The target is thioredoxin from Candidatus Melainabacteria bacterium.

Target sequence: MYNIFMITKLDEKNFDEYTKSGLKVVEFFAEWCGYCKMQKPILEEMEKVNIGQIDAEKSPSIARKFNINGFPTMIIMKNGSEVDRLVGFHSKYDIMSVVMKYLK

Starting antibody Fv, with each chain numbered sequentially: VH: QVQLVQSGAEVKKPGASVKVSCKASGYTFTNSISHWVRQAPGQGLEWMGWIDFFFDLTNYAQKFQGRVTMTRDTSISTAYMELSRLRSDDTAVYYCARDLPNERPTYYRAANYWGQGTLVTVSS VL: DIQMTQSPSSLSASVGDRVTITCRASQSVVNFLNWYQQKPGKAPKLLIYAASKLQSGVPSRFSGSGSGTDFTLTISSLQPEDFATYYCQQTFFKPPTFGQGTKVEIK

A model of the two together, with the target as the first chain:
Amino acid sequence: MYNIFMITKLDEKNFDEYTKSGLKVVEFFAEWCGYCKMQKPILEEMEKVNIGQIDAEKSPSIARKFNINGFPTMIIMKNGSEVDRLVGFHSKYDIMSVVMKYLK
Amino acid sequence: QVQLVQSGAEVKKPGASVKVSCKASGYTFTNSISHWVRQAPGQGLEWMGWIDFFFDLTNYAQKFQGRVTMTRDTSISTAYMELSRLRSDDTAVYYCARDLPNERPTYYRAANYWGQGTLVTVSS
Amino acid sequence: DIQMTQSPSSLSASVGDRVTITCRASQSVVNFLNWYQQKPGKAPKLLIYAASKLQSGVPSRFSGSGSGTDFTLTISSLQPEDFATYYCQQTFFKPPTFGQGTKVEIK
Repeated sequence: MYNIFMITKLDEKNFDEYTKSGLKVVEFFAEWCGYCKMQKPILEEMEKVNIGQIDAEKSPSIARKFNINGFPTMIIMKNGSEVDRLVGFHSKYDIMSVVMKYLK
Repeated sequence: QVQLVQSGAEVKKPGASVKVSCKASGYTFTNSISHWVRQAPGQGLEWMGWIDFFFDLTNYAQKFQGRVTMTRDTSISTAYMELSRLRSDDTAVYYCARDLPNERPTYYRAANYWGQGTLVTVSS
Repeated sequence: DIQMTQSPSSLSASVGDRVTITCRASQSVVNFLNWYQQKPGKAPKLLIYAASKLQSGVPSRFSGSGSGTDFTLTISSLQPEDFATYYCQQTFFKPPTFGQGTKVEIK
């Protein structure tokens, strides 16, 4: 049994709709990125947080919009706006510590 | 002080394989990435693939998928590139190169130290 | 594959000249763009990475600029040792791809 609402795959078609409301963590990744592969199981373990993943190679215009300069990069989106970001590989604790700043 | 020393020039017949070695020295870390890039005579540079030693991952250009194998022997700090089913248009200088240090954010990919190159000539 | 197109293909310039080489990507590569110098019979040498970051040991007369699809390498005052072929390389998409090269000849 999967909890499929834990991670949403994003592209140009659903990015705006997904991020326009609520608190979301959006991870930019690249297929060739070793630390992104290490990050994936950590994101899959996370509960009570909405996570979107976007392949920067498939959506370069969105990666440019957020000035992505390294992978992975997690953008904290609140109601359609970036409020924070985490650059590089991070533990579950590190990610939740940042996310909790914006829960209200 | 990082040095990459490659094996010597080789002459091969079509259909054969070649394995080029690249020995690293001055090298003190294990989380490196090695690129393999080739250059046909009078032509530009062509990326073949890379091997990430820390994650034990390989990434090959689609053009070489199925013909190229990149490996390593950490006990002698040596990377290898093997290209099979050689054709005359595989005649080129083959370079190994080390990527920029791989830190925790994932970085730009740029080859900052290069081997001297290995000429592989494929002729009948 | 992402096509990288350099302009010009070759140029001749005098010592002291300001030289500009351009590189255009067929799609946005953000700032994942490198510049290399290659002298005859030698391996390439990294000059610039991340579009504008100067590699250690590279003279400050070299600079890079641009983002997205259009990038520029500038040599502010050409020196005799700058005779070489220059390549751009994008590293955003797999496979990384190089431009066709720009040969710089010193008059």

Every structure described here is computed rather than measured, so each conclusion about binding is a prediction.

## Mutant 1: three loops

With heavy P105M and light F32L/F92Y, computed binding goes down sharply. In the starting design, heavy P105 in CDR-H3 rests on target V87, light F32 in CDR-L1 covers target N69 and F71, and light F92 in CDR-L3 fills a largely nonpolar patch of target A56, P60, A63 and F71. The mutant cannot be placed reliably, so the cause is unresolved. The start remains the working design.

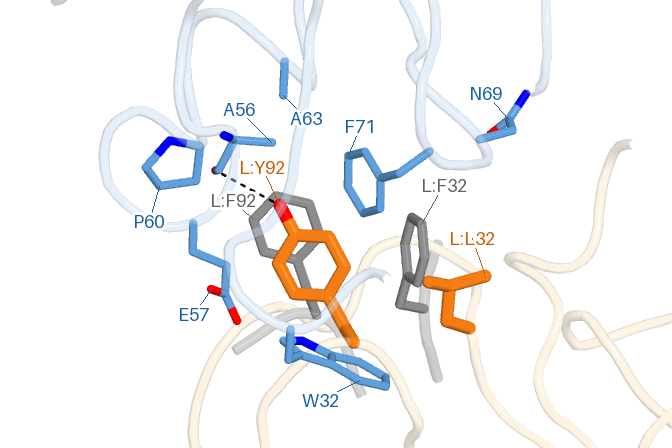
Light F32L/F92Y near target A56, P60, N69 and F71, with old side chains gray, new ones orange and target residues blue. Each close-up shows one of several predicted models, with close polar atoms joined by dashes; the description keeps to bonds found in a majority of the models.

## Mutant 2: two CDR3 positions

Heavy E103S with light F93Y is a poorer predicted binder. Heavy E103 has no stable contact, and serine only grazes target Y35. Light F93 lies against target E57 and P60, whereas tyrosine keeps only E57. That lost packing may contribute, and the pair is dropped.

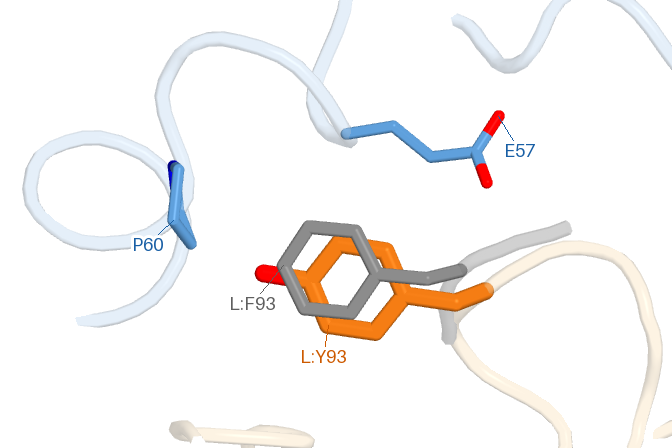
Light F93Y beside target E57 and P60.

## Mutant 3: threonine and lysine

Heavy T106V with light K94S leaves computed binding essentially unchanged. Threonine skims target G70 and F71, while the similarly shaped but nonpolar valine settles against target V87. Serine keeps the backbone hydrogen bond from light 94 to target E57 but loses lysine's packing against target W32. Gains and losses may cancel, and neither substitution is kept.

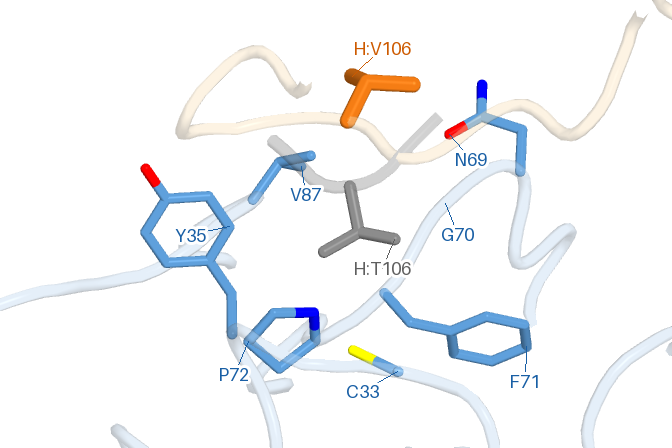
Heavy T106V among target G70, F71 and V87.

## Mutant 4: large heavy-chain residues

Computed binding goes down steeply for heavy F55M/Y108L/R109E. Before substitution, heavy F55 in CDR-H2 covers target G34, Y35 and M38, heavy Y108 hydrogen-bonds to the backbone of target N69, and heavy R109 leans on target W32. The mutant removes two rings and reverses a charge, but without a dependable model these effects cannot be separated. It is discarded.

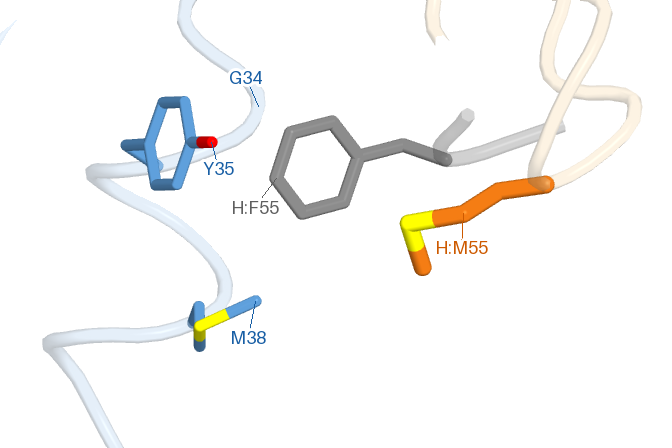
Heavy F55M near target G34, Y35 and M38, with the mutant laid onto the earlier design's pose.

## Mutant 5: along CDR-H3

Heavy L100P/P105G/Y107E is a better predicted binder and becomes the working design. Heavy 100 makes no lasting contact as either residue. At heavy 105, proline's packing against target V87 gives way to a main-chain hydrogen bond with target F89; glycine offers flexibility and the amide hydrogen that proline lacks.

Heavy Y107 only brushes target W32, but glutamate lies against target C33, hydrogen-bonds to the backbone of target G34 and pairs its own backbone with target F71. Heavy R109 also gains a hydrogen bond to the target W32 backbone. Together, the substitutions seem to fit the loop to the target's exposed main chain.

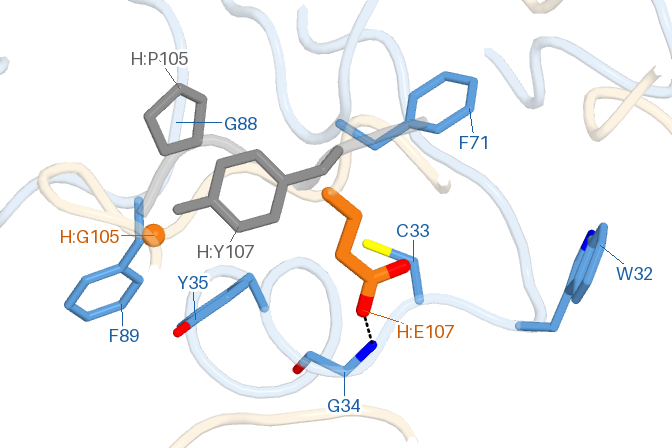
Heavy P105G/Y107E near target C33, G34, F71 and F89.

## Mutant 6: aspartate and asparagine

Computed binding goes down with heavy D52G and light N31K. Light N31 in CDR-L1 hydrogen-bonds to target N67, while the longer lysine merely skirts that loop. Glycine gives up heavy D52's faint contact with target G34, and nearby heavy F55 loses target G34 and M38. Either loss could matter, and the working design stands.

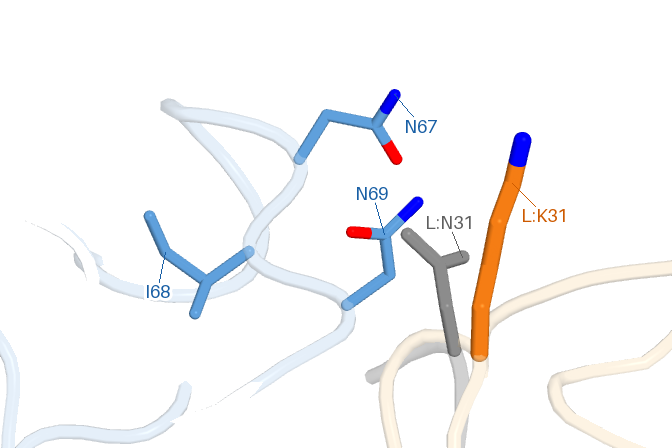
Light N31K beside target N67, I68 and N69.

## Mutant 7: neighbors in CDR-L3

Light F92I/F93Y is a poorer predicted binder and is set aside. Light F92 spans target A56, E57, P60 and F71. Isoleucine retains only A56, although its backbone bonds to target W32. Tyrosine at light 93 adds a hydrogen bond to the target E57 backbone, so the likelier cost is reduced packing at light 92.

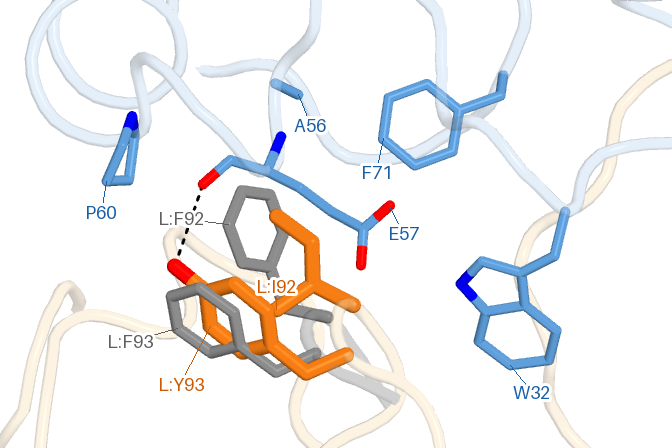
Light F92I/F93Y near target W32, A56, E57, P60 and F71.

## Mutant 8: two polar side chains

Heavy N31A with light K94I sends computed binding far down and is not kept. Heavy N31 in CDR-H1 touches and hydrogen-bonds to target Y35, and alanine does neither. Isoleucine at light 94 still meets target W32, as lysine does. However, heavy W50 loses that tryptophan, and heavy E107 and R109 lose their bonds to the backbone of target G34 and W32, suggesting a wider disturbance.

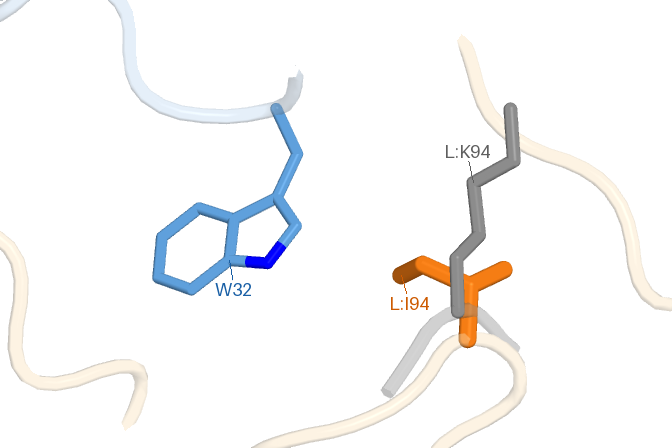
Light K94I beside target W32.

## Mutant 9: valine and leucine

Computed binding goes up with heavy T106V and light F92L, and both enter the working design. Valine keeps threonine's current contacts with target G70 and G88 and adds nonpolar V87. Leucine releases target P60 but holds A56, E57 and F71, while light N31 gains a hydrogen bond to the target I68 backbone. The smaller leucine may let the light chain settle more snugly, though neither substitution is tested alone.

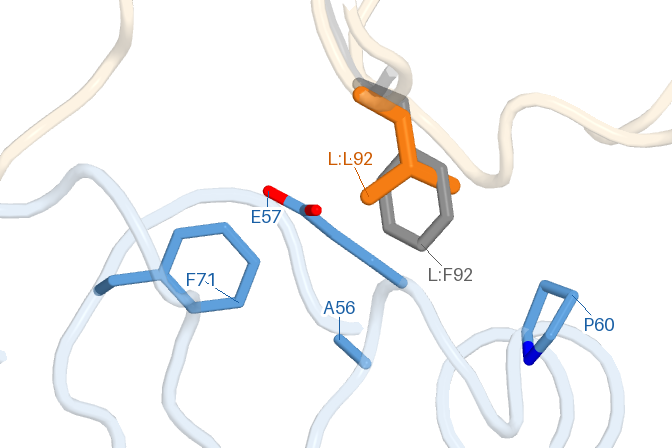
Light F92L among target A56, E57, P60 and F71.

## Mutant 10: tryptophan and glycine

Heavy W50Y/G105I is about as good a predicted binder as the working design, which stays. Tyrosine takes over heavy W50's contact with target W32. Isoleucine preserves glycine's main-chain bond to target F89 and adds packing there, without evident benefit. Glycine itself therefore seems unnecessary for that bond.

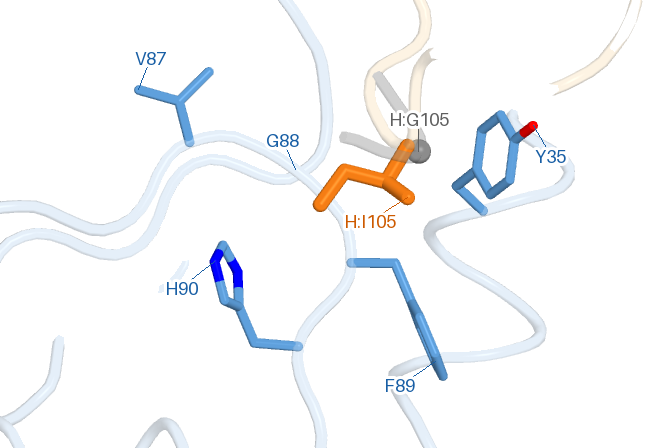
Heavy G105I near target V87, G88 and F89.

## Mutant 11: longer side chains

With heavy V106M and light F32Y, computed binding goes down markedly, and the pair is rejected. Heavy V106 nestles among target G70, V87 and G88, and light F32 lies along target I68 through F71. A longer chain or an added hydroxyl might crowd these sites, but no trustworthy pose emerges to confirm it.

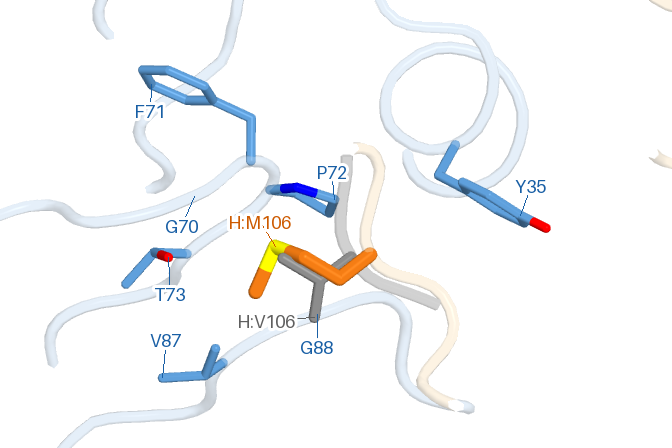
Heavy V106M near target G70, V87 and G88.

## Mutant 12: three hydrophobic positions

Heavy W50F with light F32I/L92I is a much poorer predicted binder and goes no further. Heavy 50 and light 92 keep their packing partners. At light 32, however, isoleucine reaches only target N69, whereas the flat ring also covers I68, G70 and F71. Light N31 and S67 lose their bonds to target I68 and R64, respectively. Removing the light 32 ring is the most plausible cause.

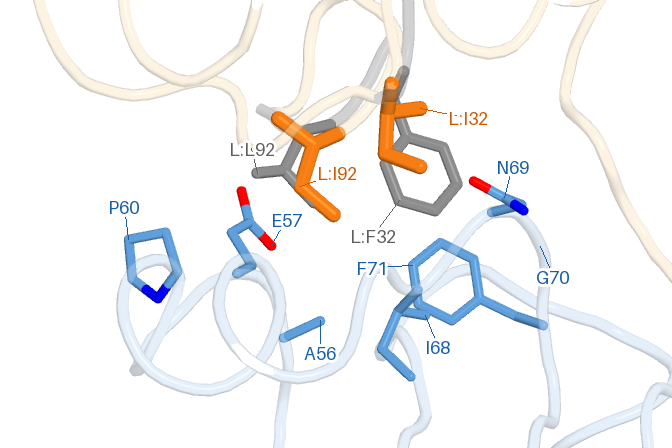
Light F32I/L92I near target A56, E57, N69 and F71.

## Mutant 13: proline and glycine

Light N31P/L92G brings computed binding down heavily and is abandoned. Proline lacks the side-chain amide available to light N31, which bonds to target N67 and I68. Glycine has no side chain to cover target A56, E57 and F71 as leucine does. These explanations are tentative because the mutant's placement is uncertain.

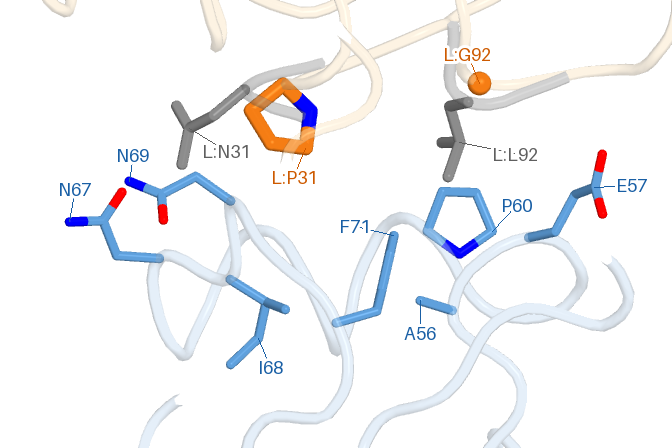
Light N31P/L92G near target A56, E57, N67, I68 and F71.

## Mutant 14: tyrosine and glycine

A far poorer predicted binder results from heavy W50Y with light L92G, leaving the working design in place. Tyrosine still meets target W32, but glycine loses target A56 and F71 and scarcely reaches E57. The light-chain bonds to target I68 and R64 also disappear. Since heavy W50Y is tolerated in mutant 10, the emptied light 92 site is probably responsible.

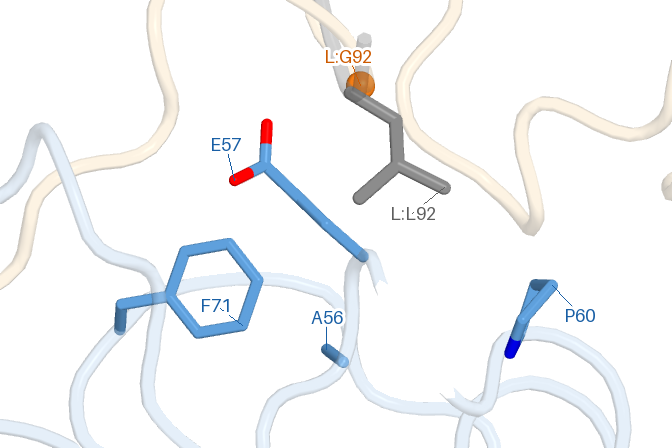
Light L92G beside target A56, E57, P60 and F71.

## Mutant 15: glutamate and tyrosine

Computed binding goes up for heavy L57E with light F93Y, and both are carried forward. In CDR-H2, leucine simply rests against target K37, whereas glutamate forms a salt bridge with it. Light Y93 keeps phenylalanine's contact with target E57 and adds a hydrogen bond to its backbone. Because light F93Y also appears in two poorer predicted binders, the charge pair is the likelier source of the gain, though it is not isolated.

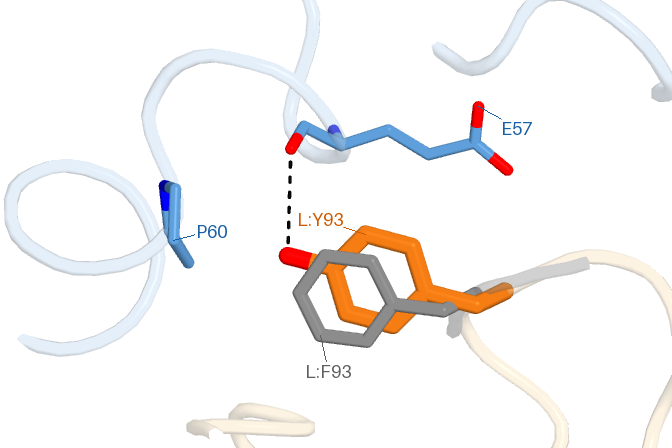
Light F93Y beside target E57 and P60.

## What the target asks of a binder

Mutant 15 is the best design overall and a far better predicted binder than the start. It carries heavy L57E/L100P/P105G/T106V/Y107E and light F92L/F93Y.

Final sequences: VH: QVQLVQSGAEVKKPGASVKVSCKASGYTFTNSISHWVRQAPGQGLEWMGWIDFFFDETNYAQKFQGRVTMTRDTSISTAYMELSRLRSDDTAVYYCARDPPNERGVEYRAANYWGQGTLVTVSS VL: DIQMTQSPSSLSASVGDRVTITCRASQSVVNFLNWYQQKPGKAPKLLIYAASKLQSGVPSRFSGSGSGTDFTLTISSLQPEDFATYYCQQTLYKPPTFGQGTKVEIK

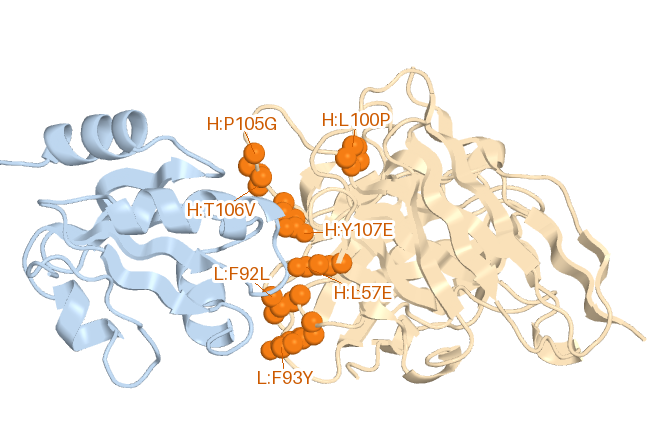
The final complex, with the target pale blue, the binder pale orange and side chains that differ from the start as orange spheres.

The predictions favor a CDR-H3 that bonds to the target's main chain: heavy 105 with an amide free for target F89, glutamate at heavy 107 for target G34 and F71, and arginine at heavy 109 for target W32. Compact, nonpolar valine suits heavy 106 beside target V87. Target W32 accommodates tryptophan or tyrosine at heavy 50, and target K37 appears to prefer an acid at heavy 57.

On the light chain, they favor asparagine at 31 and phenylalanine at 32 along target N67 through F71, with leucine at 92 covering target A56 and F71. Although the evidence comes from combined substitutions, the changes to avoid are replacing light F32, placing glycine or isoleucine at light 92, lengthening heavy V106, and removing the hydrogen-bonding asparagine at position 31 of either chain.